Biochemist: The target is the bulb-type lectin domain of the Arabidopsis thaliana G-type lectin S-receptor-like serine/threonine-protein kinase At1g11410: DNTILRSQSLKDGDVIYSEGKRFAFGFFSLGNSKLRYVGIWYAQVSEQTIVWVANRDHPINDTSGLIKFSTRGNLCVYASGNGTEPIWSTDVIDMIQEPALVAKLSDLGNLVLLDPVTGKSFWESF

The starting binder is an antibody Fv, numbered sequentially along each chain: VH: EVQLVQSGAEVKKPGESLKISCKGSGYTFTNYHIGWVRQMPGKGLEWMGYISPKNGNTRYSEKFKVQVTISADKSISTAYLQWSSLKASDTAMYYCARINKKSEEFYYFDVWGQGTLVTVSS VL: DIVMTQTPLSLSVTPGQPASISCRSSQSLLYYGIFQHLHWYLQKPGQSPQLLIYEASKRASGVPDRFSGSGSGTDFTLKISRVEAEDVGVYYCMQSLQAPLTFGQGTKVEIK

The predicted pose of the binder on its target:
Amino acid sequence: DNTILRSQSLKDGDVIYSEGKRFAFGFFSLGNSKLRYVGIWYAQVSEQTIVWVANRDHPINDTSGLIKFSTRGNLCVYASGNGTEPIWSTDVIDMIQEPALVAKLSDLGNLVLLDPVTGKSFWESF
Amino acid sequence: EVQLVQSGAEVKKPGESLKISCKGSGYTFTNYHIGWVRQMPGKGLEWMGYISPKNGNTRYSEKFKVQVTISADKSISTAYLQWSSLKASDTAMYYCARINKKSEEFYYFDVWGQGTLVTVSS
Amino acid sequence: DIVMTQTPLSLSVTPGQPASISCRSSQSLLYYGIFQHLHWYLQKPGQSPQLLIYEASKRASGVPDRFSGSGSGTDFTLKISRVEAEDVGVYYCMQSLQAPLTFGQGTKVEIK
């Protein structure tokens, strides 16, 4: 599945794939590090090939992280599942957003925050 | 000390324009939204809308969307509520209040201005 | 719009006795199973509203521990364990789950 809905979350170990399965989004570690990052990688090669990192400056030091939409409507990364302050946010929604947006991973390796009815893009990872 | 200080009471006639102000101090103005709340005489609280001073984005209650304009000048840490043509039914107390925009999960008014009484009568 | 309904609308309390105010929402204010988007404000006579309780149960800074909030989903309660003279005023609940932000009608608390 290539889409994250407002009602969904991704735990460490959950992965979404682009439609053609060329790209993946979820948690990863660089090399042998225990530090966890959220981002996009090339899914069809054995060598770790990272194309984008969300929480670049704020790695998570265990597997307690969570990816979900905040109440405001941004896609966010939290260091724990019961935290109220994200360590990373798309940060494009200043107001409580209606209708709810979705996050979709494209076969171009781009994560897009969009209105599912109109297709309007509000944020892109690239 | 975090404060929101509003402009003074106004007595106006129907059809006149009015712009009231809300000046924030003691904090980084662009880190918080400013909301406006109306209280008609003897009545409860009604949310009118809010503004992000950082970028000027606004959200209005549908009831107030065409009746007022919310704006801000971040260079002087001030938000505004403005009418182009007042009506007698606009007679009310108007509060500004601060909303912490850093909270992705919760929007609530943590600091309130003292209120601006607007009286519209012939 | 989410409708917030408070009961009672008026409450006369003997000093030192408990008080309880109910707030009901037209839809659940629970987000992602843990976030309660319900807040309480007190407007003392002649004053601006002030934040009392946020996230259903958390006391704002400087709020005495005789105030407590509880509830989940659509049903919320504010309790004052021992009402004091300084507690008089109008109490409002407010939801922040979605725009427009909406308040209850208010509950006027008076001392007998």

Where do they meet?

Structural biologist: Heavy-chain CDR3 lies against the target's strands and loops around Ser70, Thr71 and Arg72, with light-chain CDR1 alongside. Heavy-chain CDR1 and CDR2 meet the target loop carrying Asp94, Met95 and Ile96. Every structure and effect on binding here comes from computation rather than experiment. Each step is compared with the reference, the best design so far.

Biochemist: What does heavy-chain Glu104Asp do?

Structural biologist: The glutamate hydrogen-bonds to target Ser70, Asn74 and Ser89, rests against Cys76 and Pro86, and forms a salt bridge with Arg72. Aspartate comes out behind in the prediction. No reliable structure emerges, but its shorter side chain may reach those partners less easily.

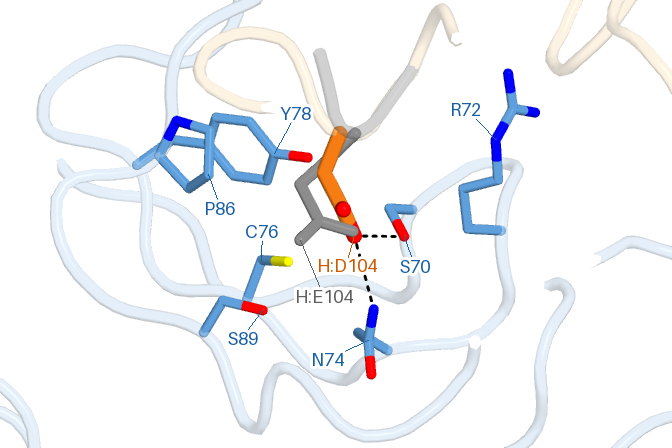
Heavy-chain Glu104Asp near target Ser70, Asn74 and Ser89, with the old side chain gray, the new one orange and target residues blue. Here and below, any dashes link polar atoms that lie close in one sampled model; the text goes by what most predictions agree on, which may be fewer bonds.

Biochemist: And heavy-chain Tyr107Gln/light-chain Tyr31Leu?

Structural biologist: Heavy-chain Tyr107 hydrogen-bonds to target Arg72 and the Asp94 backbone. Light-chain Tyr31 bonds to the backbone of target Arg6 and Phe69 and covers Ser70 and Thr71. The pair falls far behind, with no dependable model. Either lost ring could be responsible.

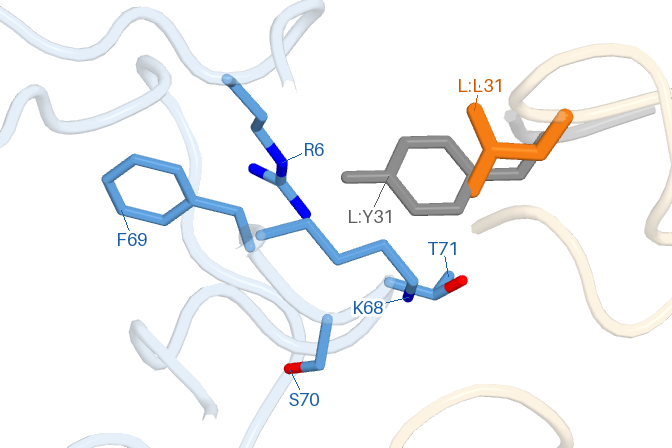
Light-chain Tyr31Leu beside target Arg6, Phe69, Ser70 and Thr71.

Biochemist: What about heavy-chain Glu104Asp/Glu105Asp with light-chain Tyr31Gln?

Structural biologist: Besides two positions already described, this alters heavy-chain Glu105, which pairs with target Lys68 and hydrogen-bonds to Thr71 and Tyr78. The prediction puts it far behind. Its geometry is uncertain, though several neighboring polar contacts may be disturbed at once.

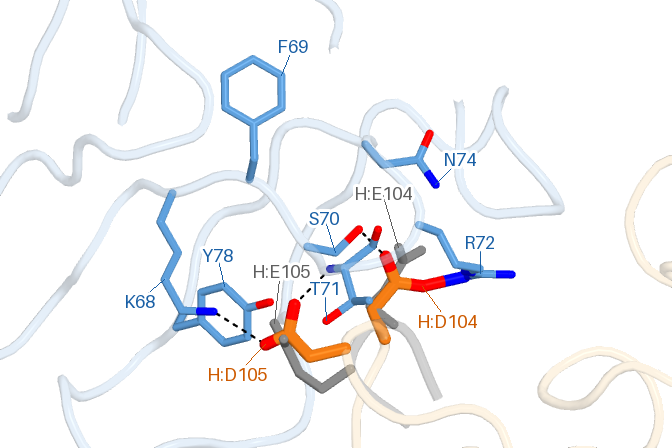
Heavy-chain Glu104Asp/Glu105Asp among target Lys68, Ser70, Thr71 and Tyr78.

Biochemist: How does light-chain Leu101Tyr fare?

Structural biologist: This CDR3 leucine only grazes target Ile96. Tyrosine comes out far behind, and the binder cannot be placed with confidence. Perhaps the ring is too bulky, but the contacts don't settle it.

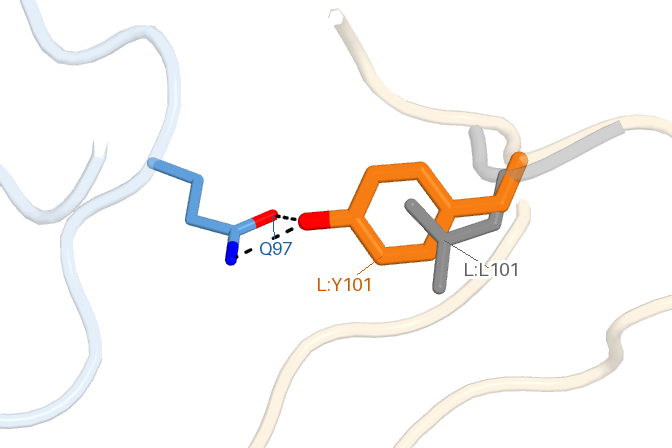
Light-chain Leu101Tyr near target Gln97, with the old binder laid onto the new pose.

Biochemist: And heavy-chain Glu104Leu?

Structural biologist: That replaces the carboxylate bonded to target Ser70, Asn74 and Ser89, and it lands far behind in the prediction. There is no trustworthy structure, but leucine's side chain cannot hydrogen-bond, which probably suits this polar patch poorly.

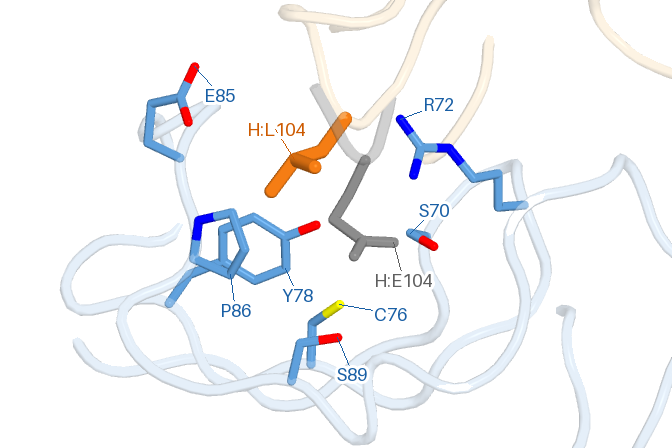
Heavy-chain Glu104Leu near target Ser70, Cys76, Pro86 and Ser89.

Biochemist: What happens with heavy-chain Glu104Asp/Tyr107Phe?

Structural biologist: It shortens that same glutamate and removes the hydroxyl from the tyrosine bonded to target Arg72 and Asp94. The result is about level, so the reference stands. Aspartate keeps target Ser70, Asn74 and Arg72 but loses Ser89 and Pro86, while phenylalanine retains the packing against Ile96. Since aspartate alone trails, phenylalanine seems to compensate, though the contacts don't show how.

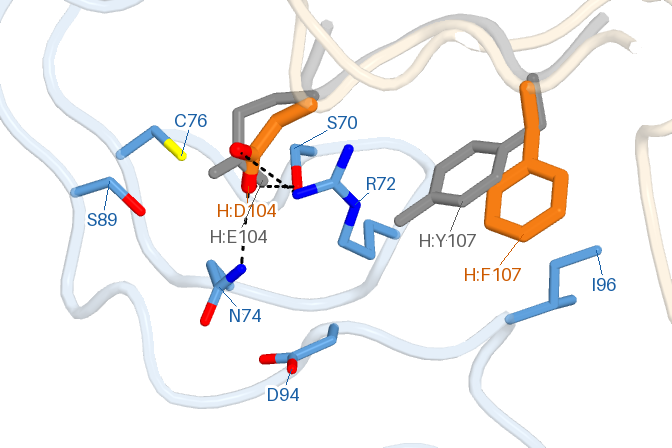
Heavy-chain Glu104Asp/Tyr107Phe with target Ser70, Arg72, Asp94 and Ile96.

Biochemist: And heavy-chain Lys101Glu/light-chain Ala99Ser?

Structural biologist: The lysine's backbone hydrogen-bonds to target Arg72, and the alanine brushes Ile96 and Glu98. This pair comes out ahead in the prediction and becomes the reference. Both new residues make only faint contact, while light-chain Phe35 picks up target Gly83. Replacing a positive charge near Arg72 may help, but neither mutation is tested alone.

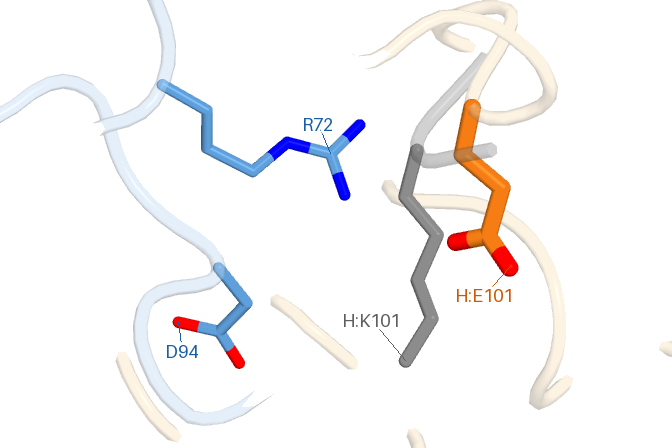
Heavy-chain Lys101Glu near target Arg72 and Asp94.

Biochemist: From there, what does heavy-chain Asn57Thr/Glu104Asp give?

Structural biologist: The CDR2 asparagine lightly touches target Asp94 and Met95, and the glutamate still holds Ser70, Asn74 and Ser89. The design drops far behind, without a reliable model. The shorter acid may contribute, but threonine's share is unknown.

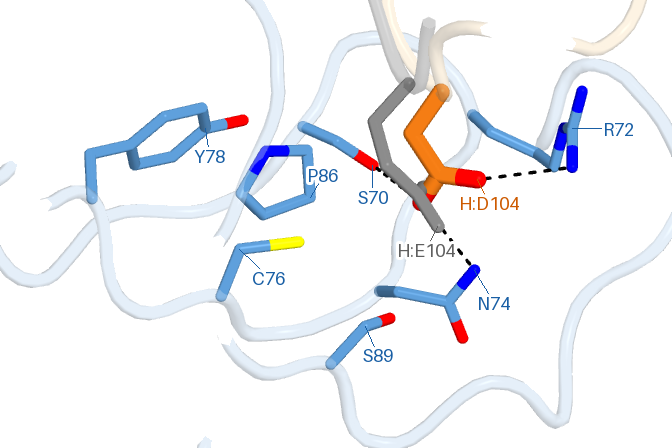
Heavy-chain Glu104Asp facing target Ser70, Arg72, Asn74 and Ser89.

Biochemist: What about light-chain Gln98Lys?

Structural biologist: The glutamine sits at the fringe of target Ile96 and Glu98. Lysine comes out behind. It does lie against Glu98, but forms no salt bridge, and heavy-chain Ser103 and Glu104 lose contacts with target Arg72, which may outweigh the gain.

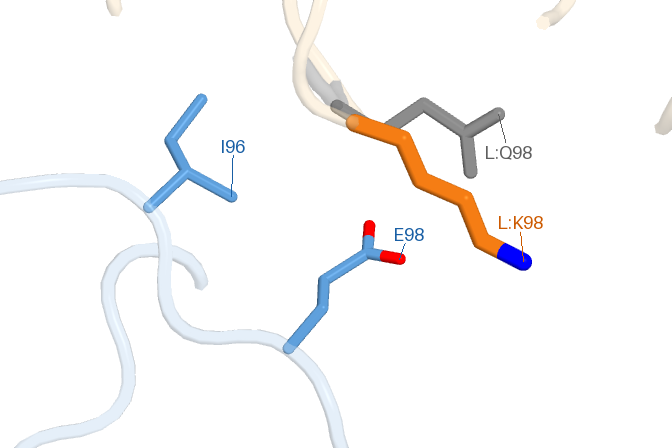
Light-chain Gln98Lys beside target Ile96 and Glu98.

Biochemist: And heavy-chain Ser103Asn/Tyr107Asp with light-chain Gln98Lys?

Structural biologist: The serine's backbone bonds to target Arg72, the tyrosine contacts Arg72, Asp94 and Ile96, and the glutamine is peripheral. The prediction puts this step ahead, and all three mutations carry forward. Aspartate now forms a salt bridge with Arg72, while heavy-chain Glu104 gives up its own. Asparagine keeps the backbone bond, and lysine hardly meets the target. The new charge pair is a plausible cause, though it isn't isolated.

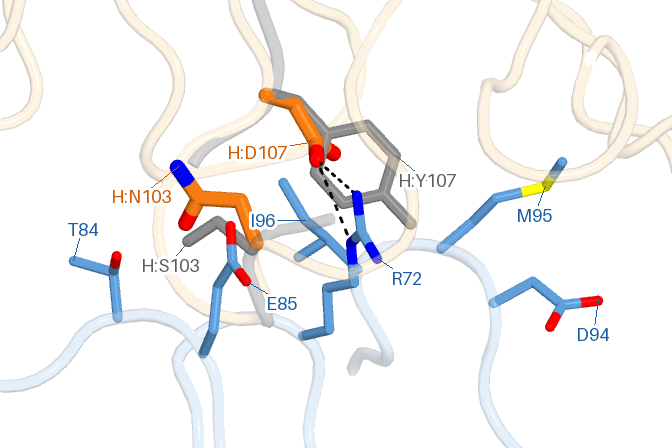
Heavy-chain Ser103Asn/Tyr107Asp around target Arg72, Thr84, Asp94 and Ile96.

Biochemist: How does heavy-chain Glu104Tyr do?

Structural biologist: The glutamate still bonds to target Ser70, Asn74 and Ser89, close to the like-charged Asp91. Tyrosine comes out roughly even and isn't kept. Its ring lies on Pro86 and Ser89, and it hydrogen-bonds to Asp91, perhaps offsetting the lost bonds.

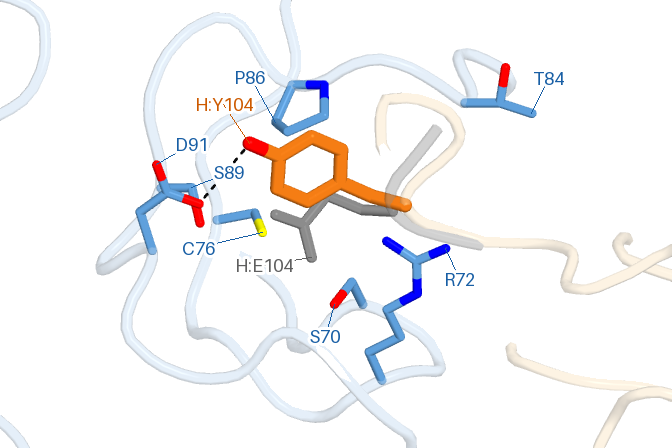
Heavy-chain Glu104Tyr near target Pro86, Ser89 and Asp91.

Biochemist: And heavy-chain Phe106Tyr?

Structural biologist: Phenylalanine rests on target Thr84. Tyrosine edges slightly ahead in the prediction and joins the reference. It rests on the same residue without a new hydrogen bond, so the contacts leave this small gain unexplained.

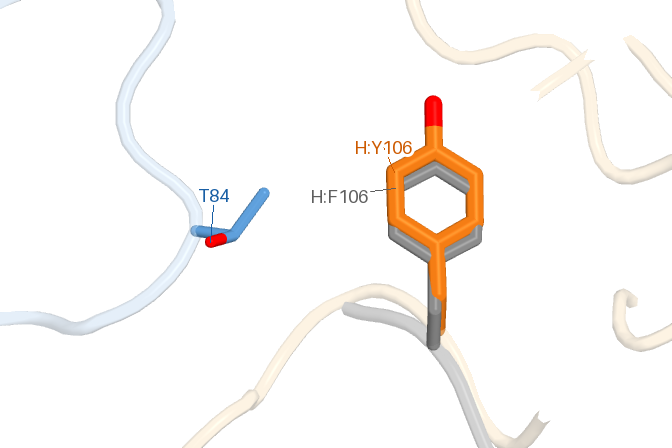
Heavy-chain Phe106Tyr beside target Thr84.

Biochemist: What does light-chain Tyr31Leu do alone?

Structural biologist: Here the tyrosine hydrogen-bonds to the backbone of target Phe69 and Ser70 and lies against Ser70 and Thr71. Leucine comes out far behind. It only skims Thr71, suggesting that this stretch of target needs the ring's reach, its hydroxyl, or both.

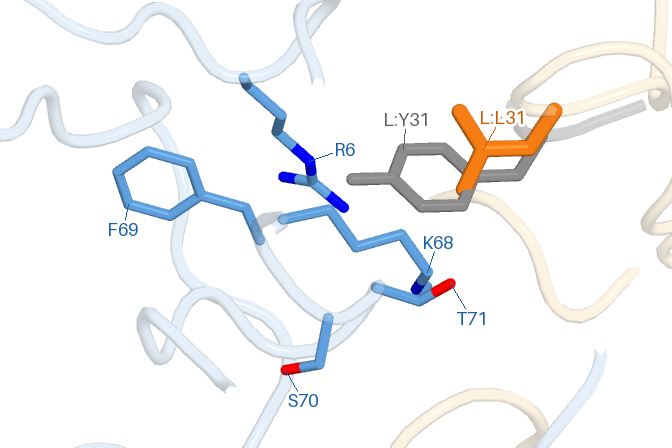
Light-chain Tyr31Leu near target Phe69, Ser70 and Thr71.

Biochemist: And heavy-chain Glu104Tyr/light-chain Tyr32Gly?

Structural biologist: The glutamate has its usual polar partners, while light-chain Tyr32 bonds to target Ser9 and touches Leu66 and Lys68. Together the mutations fall behind. The new tyrosine meets target Pro86 and Ser89 without hydrogen bonds, and glycine makes no lasting contact. This step alone cannot say which loss matters.

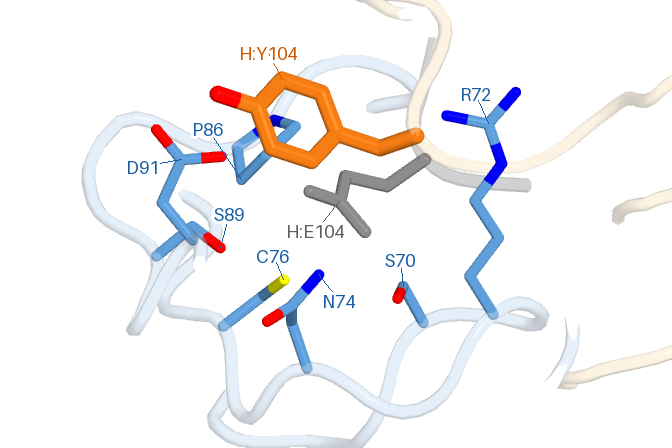
Heavy-chain Glu104Tyr among target Ser70, Asn74, Pro86 and Ser89.

Biochemist: What about heavy-chain Glu104Tyr by itself on this reference?

Structural biologist: It again replaces the acid bonded to target Ser70, Asn74 and Ser89, and this time it comes out behind. The ring packs and bonds to Asp91, but heavy-chain Asn100 and Lys102 lose target Glu85. Only heavy-chain Phe106Tyr separates this from the earlier tie, so the two loop positions may influence each other.

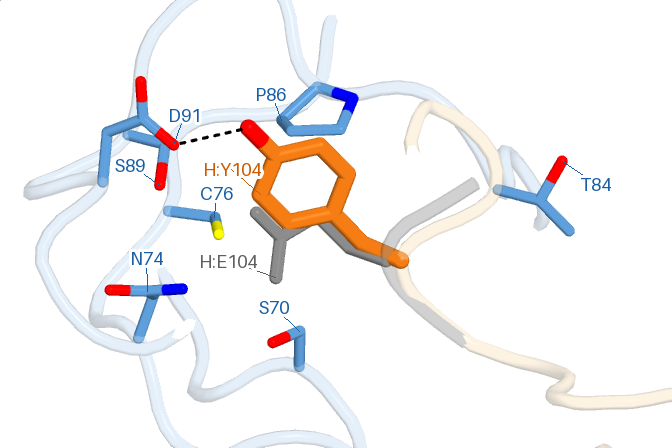
Heavy-chain Glu104Tyr with target Cys76, Thr84, Pro86 and Asp91.

Biochemist: And light-chain Tyr32Gly by itself?

Structural biologist: That removes the ring touching target Ser9, Leu66 and Lys68. It comes out slightly ahead in the prediction and is kept. Glycine has no stable contact, but light-chain Phe35 gains target Thr84 and heavy-chain Asn57 gains target Met95, so the binder may settle a little differently. The Glu85 contacts vanish here too, making them a weak explanation for the previous result.

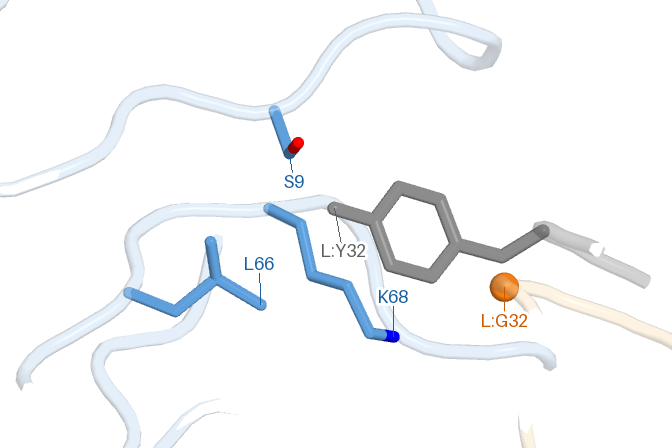
Light-chain Tyr32Gly beside target Ser9, Leu66 and Lys68.

Biochemist: How about light-chain Ser96Asp?

Structural biologist: The serine scarcely reaches target Thr71 and Ile96. Aspartate ends up behind, with equally faint contact. Placing a charge there without a partner may be costly, but the contacts give no clear answer.

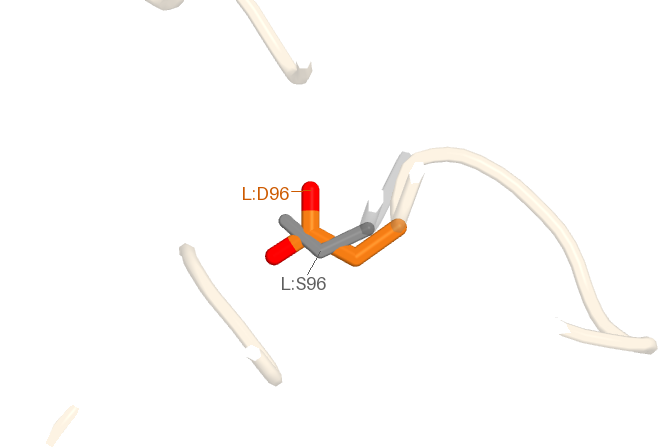
Light-chain Ser96Asp, with no target residue close enough to be drawn.

Biochemist: And heavy-chain Asn100Leu/Glu104Tyr?

Structural biologist: Both original residues bond to target Arg72 through their backbones, and the glutamate also holds Ser70, Asn74 and Ser89. The prediction is about level, leaving the reference unchanged. Both backbone bonds survive, and tyrosine lies on Pro86 and Ser89. A new salt bridge from heavy-chain Lys102 to target Asp91 may help balance the lost side-chain bonds.

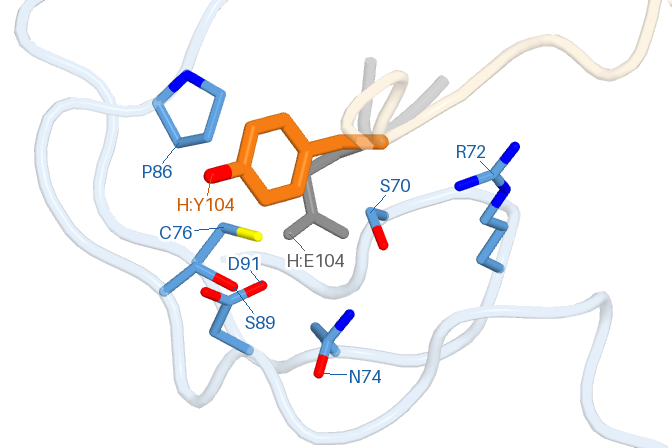
Heavy-chain Glu104Tyr near target Ser70, Arg72, Pro86 and Ser89.

Biochemist: What of heavy-chain Ile99Leu/Glu104Tyr with light-chain Ala56Val?

Structural biologist: The isoleucine just brushes target Arg72, the glutamate has the same partners, and the alanine has no persistent target contact. This combination comes out behind. Tyrosine bonds to target Asp91, while leucine and valine add no contacts. Heavy-chain His33, Asn57 and Arg59 lose contacts along target Asp94 to Ile96, a possible cause that can't be assigned to one mutation.

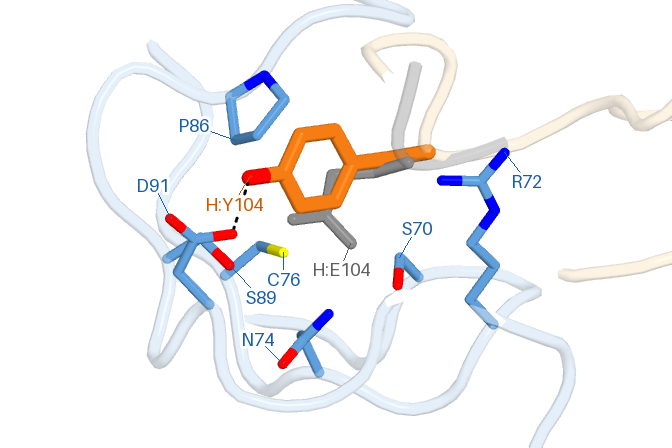
Heavy-chain Glu104Tyr beside target Ser70, Arg72, Ser89 and Asp91.

Biochemist: Which design is best overall?

Structural biologist: The one carrying heavy-chain Lys101Glu/Ser103Asn/Phe106Tyr/Tyr107Asp and light-chain Tyr32Gly/Gln98Lys/Ala99Ser. It comes out far ahead of the start in the prediction, with a confidently modelled interface: VH: EVQLVQSGAEVKKPGESLKISCKGSGYTFTNYHIGWVRQMPGKGLEWMGYISPKNGNTRYSEKFKVQVTISADKSISTAYLQWSSLKASDTAMYYCARINEKNEEYDYFDVWGQGTLVTVSS VL: DIVMTQTPLSLSVTPGQPASISCRSSQSLLYGGIFQHLHWYLQKPGQSPQLLIYEASKRASGVPDRFSGSGSGTDFTLKISRVEAEDVGVYYCMQSLKSPLTFGQGTKVEIK

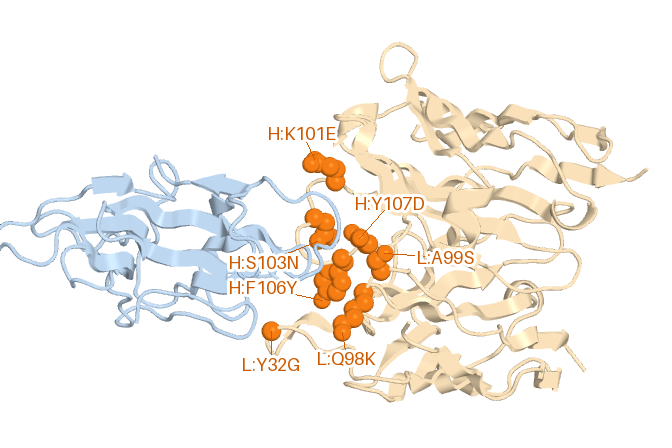
The whole final complex, with the target pale blue, the binder pale orange and side chains that differ from the start as orange spheres.

Biochemist: So what does this target want from a binder?

Structural biologist: The predictions favor an acidic heavy-chain CDR3, with Glu104 reaching target Ser70, Asn74 and Ser89. Heavy-chain Glu105 pairs with target Lys68, and heavy-chain Asp107 with target Arg72, though neither is tested alone. The loop's backbone also holds Arg72. They strongly favor light-chain Tyr31 over leucine against target Phe69 to Thr71, and slightly favor light-chain Gly32 and heavy-chain Tyr106. Heavy-chain His33, Tyr50, Asn55, Asn57 and Arg59 supply hydrogen bonds and packing along target Asp94 to Ile96.

At heavy-chain position 104, they strongly disfavor leucine, while designs with aspartate or tyrosine at best draw level. They also argue against light-chain Tyr101 and Asp96, so even positions that hardly touch the target may not accept added bulk or charge.